Designing a nanobody against argininosuccinate synthase

The target is argininosuccinate synthase from Pseudonocardiaceae, an enzyme of arginine biosynthesis; the sequence may cover just one domain.

Target sequence: MNEAEFCLRAVQANALVPAHANEVWCPATAFVGSDADQVVITFDQGVPVAIDGETVTMLQAVQELNWRVGGRHQPGARTLIAAHRKLEAVTIEPDLLAFKRRIERRWAELVEDGQWAAPLREALDAFITTSQEQVTGEVRLDLRDRLSPAA

Starting nanobody: QVQLQESGGGLVQAGGSLRLSCAASGRTSSIQAMGWFRQAPGKEREFVATVAWKIGKTVYADFVKGRFTLSRDNAKNMVYLQMNSLKPEDTAVYYCGAMVVVGDSRRAENYDYWGQGTQVTVSS

Computed backbone of the complex, before any changes:
């Protein structure tokens, strides 16, 4: 599993991967943020594919958003997760989504414990991937709210 | 390009009912939500109700909960707003909106397409 693939899995699981173990898979370089107040992120089956209409790779999306949002603690990944959660809320059937939120917690626990090769983590990945089939569309985020919890 | 056409407005006495309809046409496959807003003279456009298009989940403004019911027909690209127990303060032009770029569905600026509006007048 390469860096970009792992970063995508974390975003689709709505999980921040800890940086403290030197296993940061999403670029976490902090910048002084820009004055941008909005961003539009395009997802295709849960994969970020464009920022404000400009095609991006997964790593380019994270780095562009790191540049725009700035600060510490993985600002690009946090922004992608916020957008991803909003799109899921209108594209995934409510019962499936409620169960996926529980799966996300277990996925994050396994990753934080270093259990990357665990059969359970692989099974949760399969569930998460299947849940993303309908998660396609564009999401607008207000970046002025980046210090507040996303609803 | 999505076109929206409202219908069903009119004059009704307080306590009465009306059913508004909104037909969507054009590139309707991109629609993520459809909703109703209203605008009384001298006021800003106010959120009434919205439905997440693919999953049927609805959200209502606090002031209409219990009196209005939003429903959808995906096969016909229609949404309906059943308005019961109407009050004079419900008098407004009602607009149908379609959201393509997902954002907070209660905010009018997050809707990408609008209909022409249909007048609802509730007499005392």
């Amino acid at each position: 599993m390469n860096e970009a693939e792992f970063c995508l899995r974390a975003v689709q699981a709505n999980a921040l991967v800890p940086a403290h173990a030197n296993e940061v898979w999403c670029p976490a370089t902090a910048f002084v943020g820009s004055d941008a107040d909005q961003v539009v992120i395009t997802f295709d089956q849960g994969v970020p594919v464009a920022i404000d209409g400009e095609t991006v790779t997964m790593l380019q999306a994270v780095q562009e958003l790191n540049w725009r949002v700035g600060g510490r603690h993985q600002p690009g990944a946090r922004t992608l997760i916020a957008a991803h959660r909003k799109l899921e809320a209108v594209t995934i059937e409510p019962d499936l989504l409620a169960f996926k939120r529980r799966i996300e917690r277990r996925w994050a626990e396994l990753v934080e414990d270093g259990q990357w090769a665990a059969p359970l983590r692989e099974a949760l990945d399969a569930f998460i991937t299947t849940s993303q089939e309908q998660v396609t569309g564009e999401v607008r985020l207000d970046l002025r709210d980046r210090l507040s919890p996303a609803a | 390009q999505v076109q929206l056409q409202e219908s069903g407005g009119g004059l009704v006495q307080a306590g009465g009912s009306l059913r508004l309809s909104c037909a969507a046409s054009g590139r309707t496959s991109s629609i993520q939500a459809m909703g109703w807003f209203r605008q009384a003279p001298g006021k800003e456009r106010e959120f009434v109700a919205t439905v997440a298009w693919k999953i049927g989940k609805t959200v209502y403004a606090d002031f209409v909960k219990g009196r209005f019911t939003l429903s959808r027909d995906n096969a016909k690209n229609m949404v309906y707003l059943q308005m019961n127990s109407l009050k004079p303060e419900d008098t407004a032009v009602y607009y149908c909106g379609a959201m393509v770029v997902v954002g907070d569905s209660r905010r009018a600026e997050n809707y990408d397409y609008w209909g022409q509006g249909t007048q609802v007048t509730v007499s005392s």

The site combines helical residues (K86, L87, A89, V90, T91, P94), strand residues (V40, G137 to R140) and loop residues (I92, E93, Q134, T136). Numbering is sequential along each chain, rather than by an antibody scheme. Every structure and binding verdict here comes from computation, not measurement. Each variant is made from and compared with the best design so far, called the working design.

1. Problem: Should we worry about what the nanobody mutations Q32L, M99Q, V102L and S105A do to binding? Solution: No, predicted binding improves greatly. In CDR1, L32 trades a hydrogen bond to the target's T136 backbone for packing against its L87. In CDR3, L102 keeps valine's contacts with target V90 and V139 and its backbone hydrogen bonds with E138 and R140, while also reaching K86 and L87. Positions 99 and 105 make no lasting contact. Fuller hydrophobic cover of the helix probably helps, though no mutation is isolated. All four carry forward.

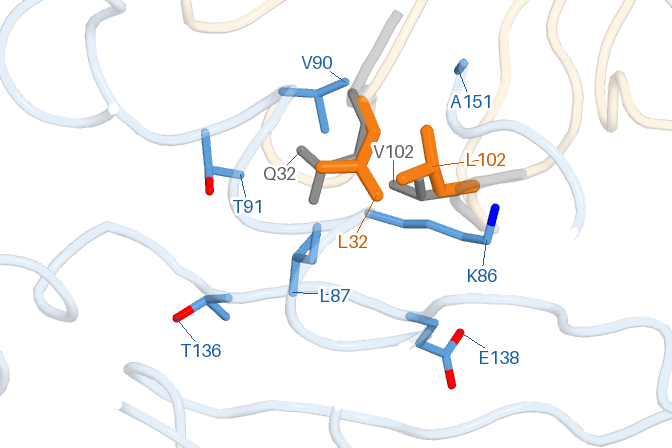
V102L and Q32L near target K86, L87, V90 and T136, with old side chains gray, new ones orange and target residues blue. The close-ups each come from a single predicted structure, whose polar contacts are dashed; only those that persist from model to model count as bonds in the text.

2. Problem: How do A52G and V101A alter recognition of the target? Solution: Predicted recognition worsens sharply. In CDR2, G52 only grazes target V90, where alanine packed. In CDR3, A101 holds E138 and R140 but loses V40, and the binder's L102 lets go of L87 and V139. Binder I55 gains target P94, and R107 forms a salt bridge with D142 while nearing the like-charged R144. Lost hydrophobic packing seems to outweigh these gains. The working design stays.

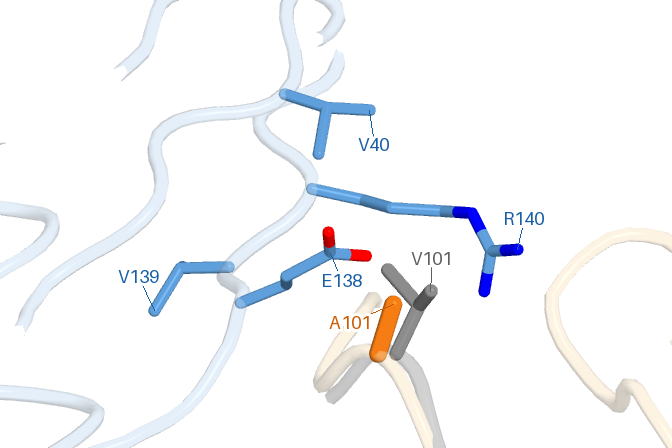
V101A beside target V40, E138, V139 and R140.

3. Problem: Does the variant with M34I and G103S outperform the working design? Solution: Yes, it is predicted to bind better. CDR1 position 34 has no stable target contact before or after, and S103 in CDR3 merely brushes target R140. Such small changes do not explain the gain, although replacing a flexible glycine might steady the loop. Both mutations are kept.

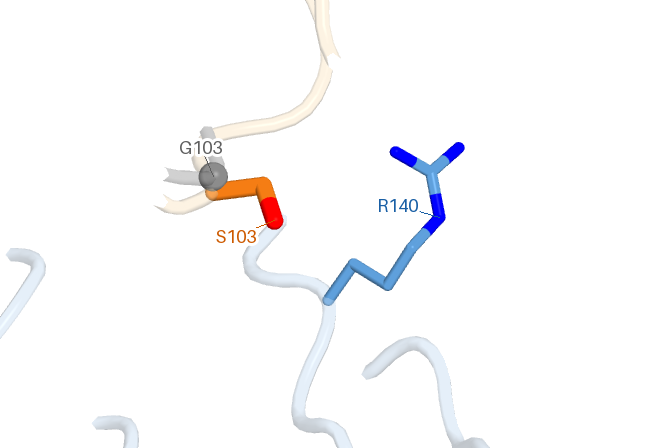
G103S beside target R140.

4. Problem: True or false: the R106G variant would outperform the working design. Solution: False, the two roughly tie in the prediction. Neither arginine nor glycine at this CDR3 position holds on to the target, so the side chain appears dispensable. The binder's S103 gains a hydrogen bond to target R140, with no evident benefit. R106 stays.

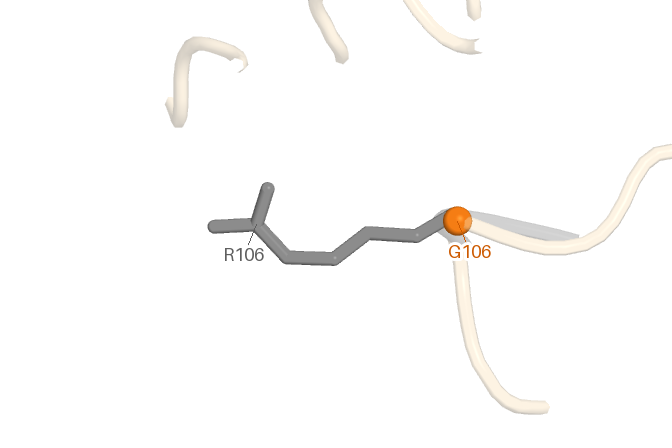
R106G, with no target residue close enough to draw.

5. Problem: Should we worry about what L102E and S103T do to binding? Solution: Yes, predicted binding is far worse, and no reliable pose emerges. Binder L102 had nestled among target K86, L87, V90 and V139, whereas S103 hardly met R140. Placing a charge in that largely hydrophobic patch is the likelier cause, though the mutations come together. Neither is kept.

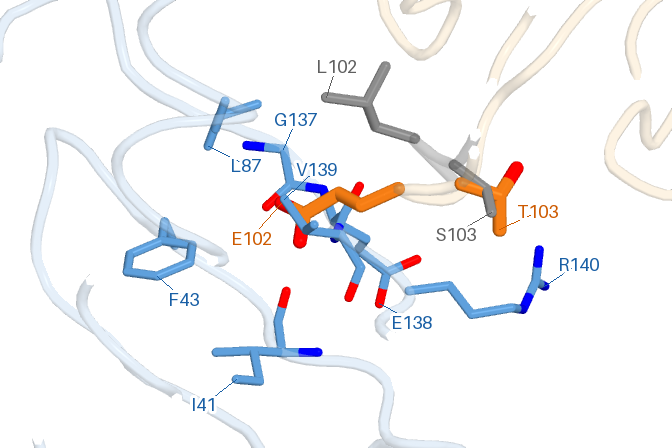
L102E and S103T laid onto the working design's pose, near target L87, E138, V139 and R140.

6. Problem: How do the CDR3 mutations S103D and E109D alter recognition? Solution: Predicted recognition is about unchanged. D103 turns a glancing contact with target R140 into packing and a salt bridge, binder K54 gains packing on target T91, and position 109 stays out of contact. The charge pair may only repay the cost of shedding water. The working design stands.

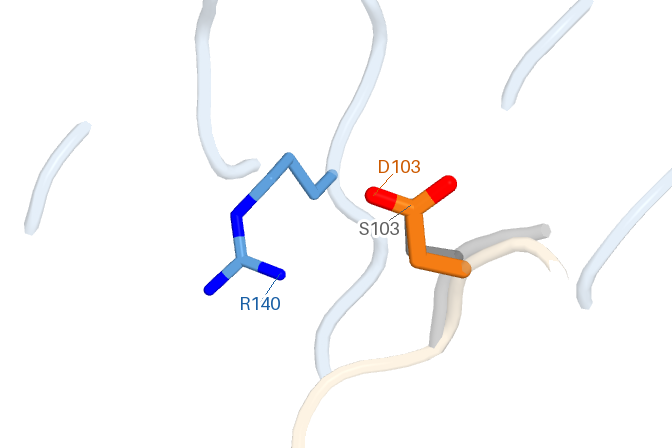
S103D beside target R140.

7. Problem: Does the variant with A52D and N110L outperform the working design? Solution: No, it is predicted to underperform badly and cannot be placed with confidence. Binder A52 had rested on target V90, while N110 in CDR3 only skimmed R140. Aspartate plausibly suits a valine surface poorly, but N110L may share the blame. Both are dropped.

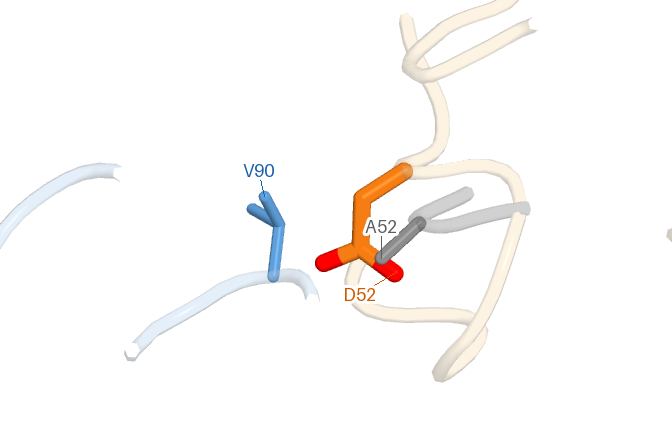
A52D beside target V90.

8. Problem: True or false: a variant with I55V, K57R, V101T and L102V would outperform the working design. Solution: False, predicted binding falls steeply, leaving no trustworthy pose. In CDR2, I55 had packed on target V90 and T91, and K57 had grazed A89. The mutations shorten the hydrophobic side chains at 55 and 102 and put a hydroxyl at 101, where valine met target V40. Any of these could hurt, and none is kept.

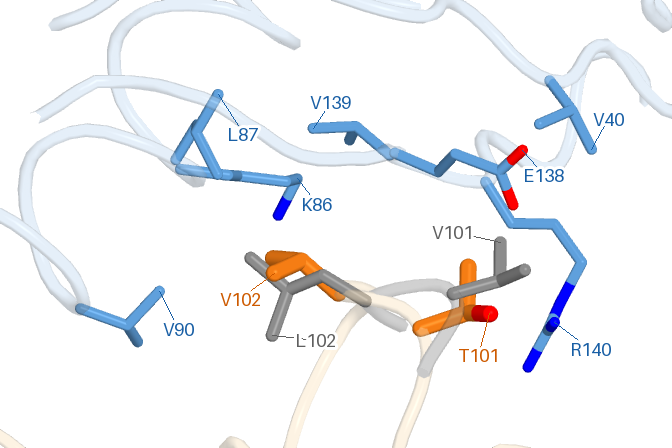
L102V and V101T near target V40, K86, L87, V90 and E138 to R140.

9. Problem: Should we worry about what I55L does to binding? Solution: Yes, binding is predicted to be far worse, with no dependable pose. Leucine matches isoleucine in size and hydrophobicity but branches farther from the backbone. Since this is the only mutation, the fit against target V90 and T91, or the CDR2 conformation, appears sensitive to exact shape. I55 stays.

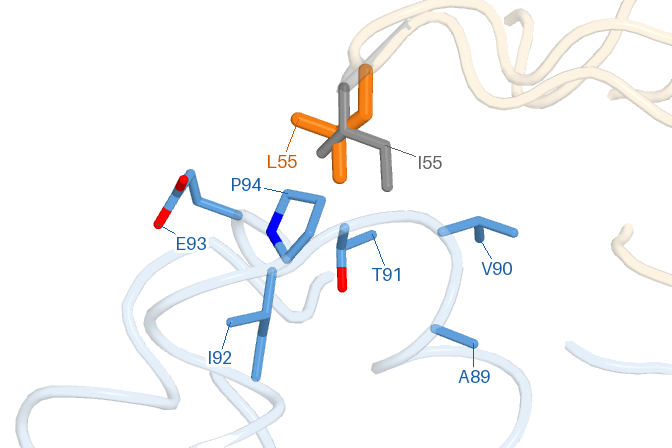
I55L beside target A89 to P94.

10. Problem: How does V100H alter recognition? Solution: Predicted recognition worsens. Valine and histidine alike make only light contact with target E138, and the neighboring binder V101 even gains packing on V139. The contacts do not explain the loss; perhaps valine supports the shape of CDR3. V100 stays.

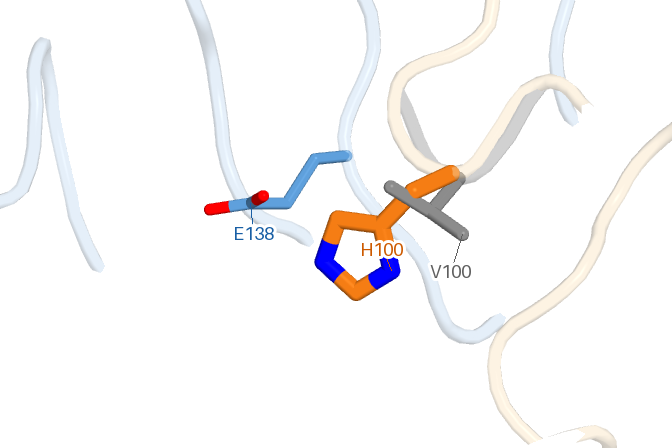
V100H beside target E138.

11. Problem: Does the variant with I55P, L102V, S103D and D112G outperform the working design? Solution: No, it falls far behind in the prediction, and its pose is uncertain. Binder S103 and D112 had only skirted target R140, and S103D seemed tolerated in variant 6. Suspicion therefore falls on proline constraining CDR2 and on the shorter side chain at 102, both at positions that packed on target V90. Nothing carries forward.

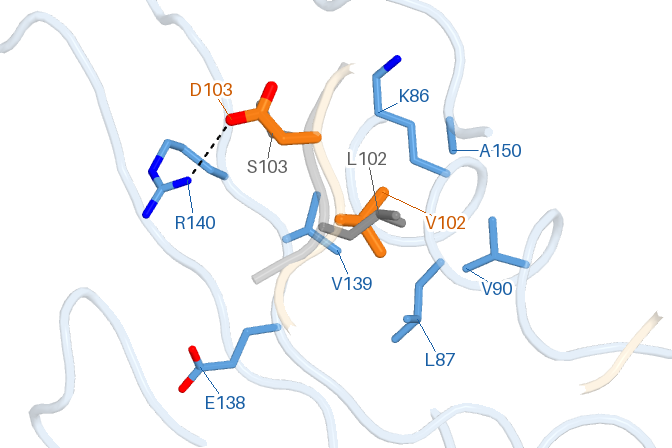
L102V and S103D near target K86, L87, V90 and E138 to R140.

12. Problem: True or false: the V100N variant would outperform the working design. Solution: False, it is expected to bind less well. Asparagine loses even valine's faint contact with target E138. Together with V100H, this suggests that polar residues suit the position less well, possibly because a β-branched hydrophobic residue favors an extended backbone. V100 is retained.

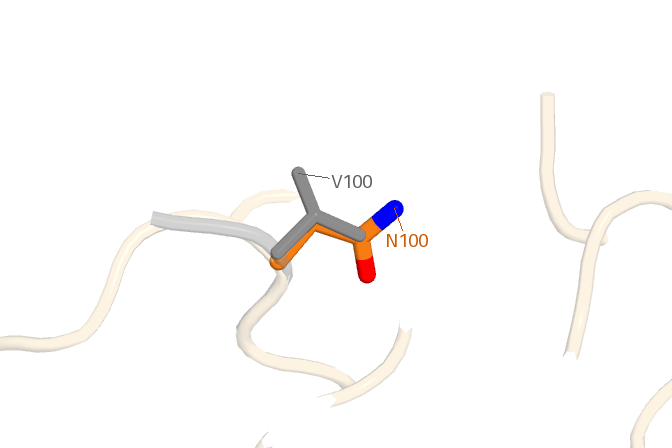
V100N, with no target residue close enough to draw.

13. Problem: Should we worry about what K57Y and D112N do to binding? Solution: Yes, predicted binding worsens. The binder loses marginal contacts from K57 to target A89 and from D112 to R140. Removing a negative charge near that arginine might matter, but the cause is unresolved. The working design is unchanged.

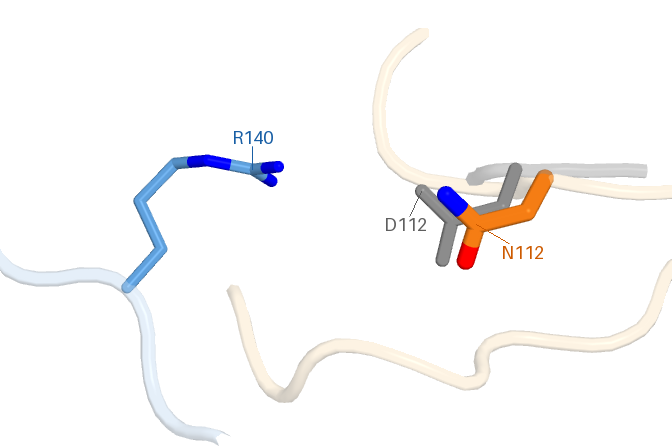
D112N beside target R140.

14. Problem: How do S29D, K54R, I55V and L102V alter recognition? Solution: Predicted recognition becomes much worse. D29 in CDR1 stays out of contact, R54 preserves lysine's hydrogen bond to the target's T136 backbone, and V55 adds I92 and E93 to its packing. However, V102 loses target L87 and V90, binder L32 also loses L87, and V101 swaps V40 for V139. A weaker grip on the helix is a plausible explanation. The variant is discarded.

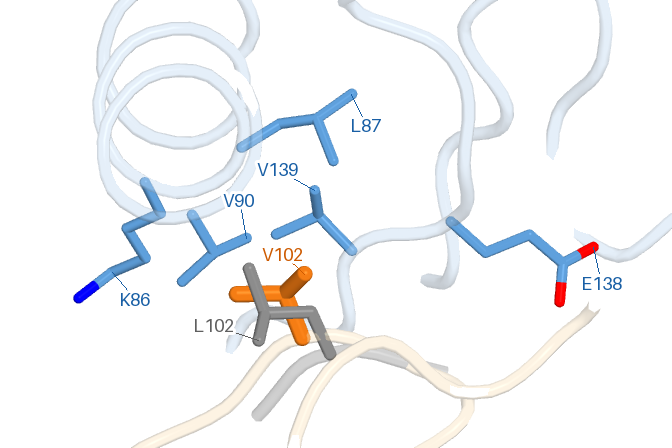
L102V among target K86, L87, V90, E138 and V139.

15. Problem: Does the A33L variant outperform the working design? Solution: Yes, predicted binding improves. Alanine at this CDR1 position makes no lasting contact, whereas leucine just reaches target V90. It may seal the edge of the hydrophobic patch or brace neighboring loops, since so light a contact hardly explains the gain alone. A33L joins the working design.

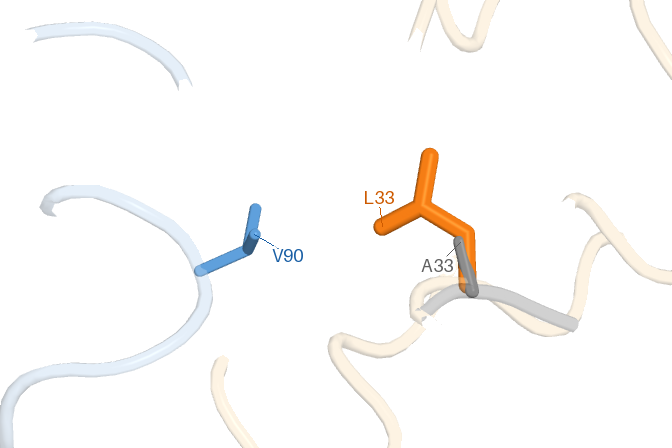
A33L beside target V90.

16. Problem: True or false: a variant with L33N, K54R, V101I and L102V would outperform the working design. Solution: False, it is predicted to underperform. N33 still grazes target V90, though with a polar group, R54 keeps the T136 hydrogen bond, and I101 adds V139. As in variant 14, V102 loses L87 and V90, and binder L32 loses L87. The repetition suggests that leucine's reach at 102 matters, without isolating it. None is kept.

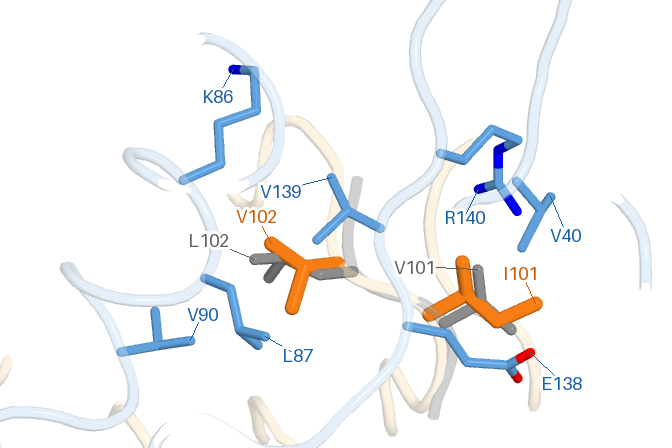
L102V and V101I near target V40, K86, L87, V90 and E138 to R140.

17. Problem: Should we worry about what A52D, I55N, V100I and S103K do to binding? Solution: Yes, predicted binding drops heavily, and no convincing pose appears. Polar side chains replace binder A52 and I55, which both packed on target V90. K103 could also repel target R140, while I100 modestly enlarges a residue that scarcely met E138. Their effects cannot be separated, and the working design stays.

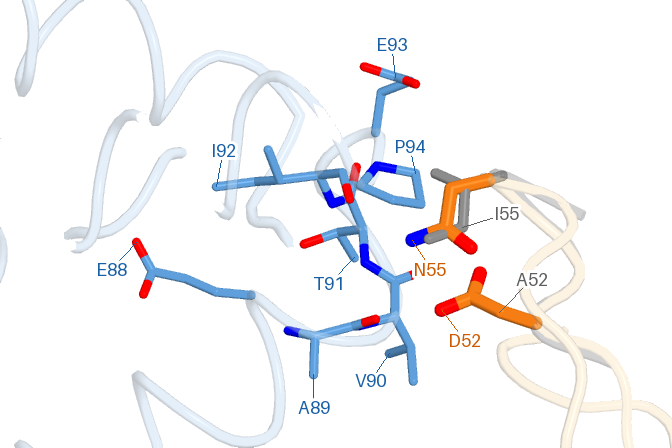
I55N and A52D laid onto the working design's pose, beside target E88 to P94.

The best design overall is variant 15, carrying Q32L, A33L, M34I, M99Q, V102L, G103S and S105A. It is predicted to bind far better than the start, with a confidently modelled interface.

Final nanobody: QVQLQESGGGLVQAGGSLRLSCAASGRTSSILLIGWFRQAPGKEREFVATVAWKIGKTVYADFVKGRFTLSRDNAKNMVYLQMNSLKPEDTAVYYCGAQVVLSDARRAENYDYWGQGTQVTVSS

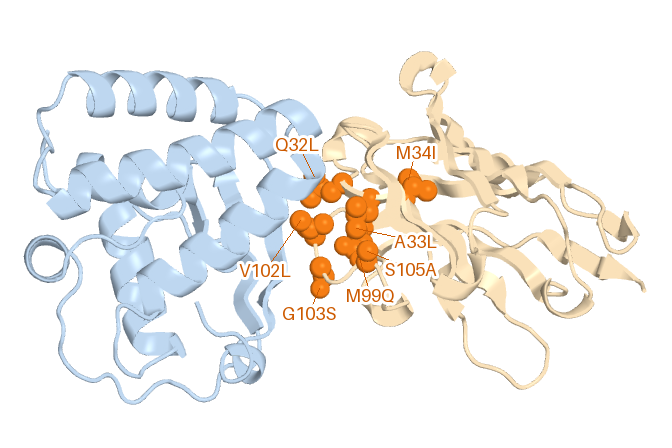
The final complex, with the target pale blue, the binder pale orange and side chains that differ from the start as orange spheres.

For this target, the predictions favor close hydrophobic cover of L87 and V90, combined with backbone pairing to the strand at E138 and R140. Binder L102 does both. Around it, they favor leucine at 32 against L87, alanine at 52 and leucine at 33 by V90, and isoleucine at 55 along V90 to I92. Binder V101 packs on V40, E138 and R140, K54 hydrogen-bonds to the T136 backbone, and position 100 does better with valine than with histidine or asparagine.

The predictions argue against leucine at 55. Less directly, since these mutations come in combinations, they also discourage charged or polar residues at 52, 55 and 102, and smaller side chains at 52, 101 and 102. An extra salt bridge or hydrogen bond to target R140 brings no clear predicted gain.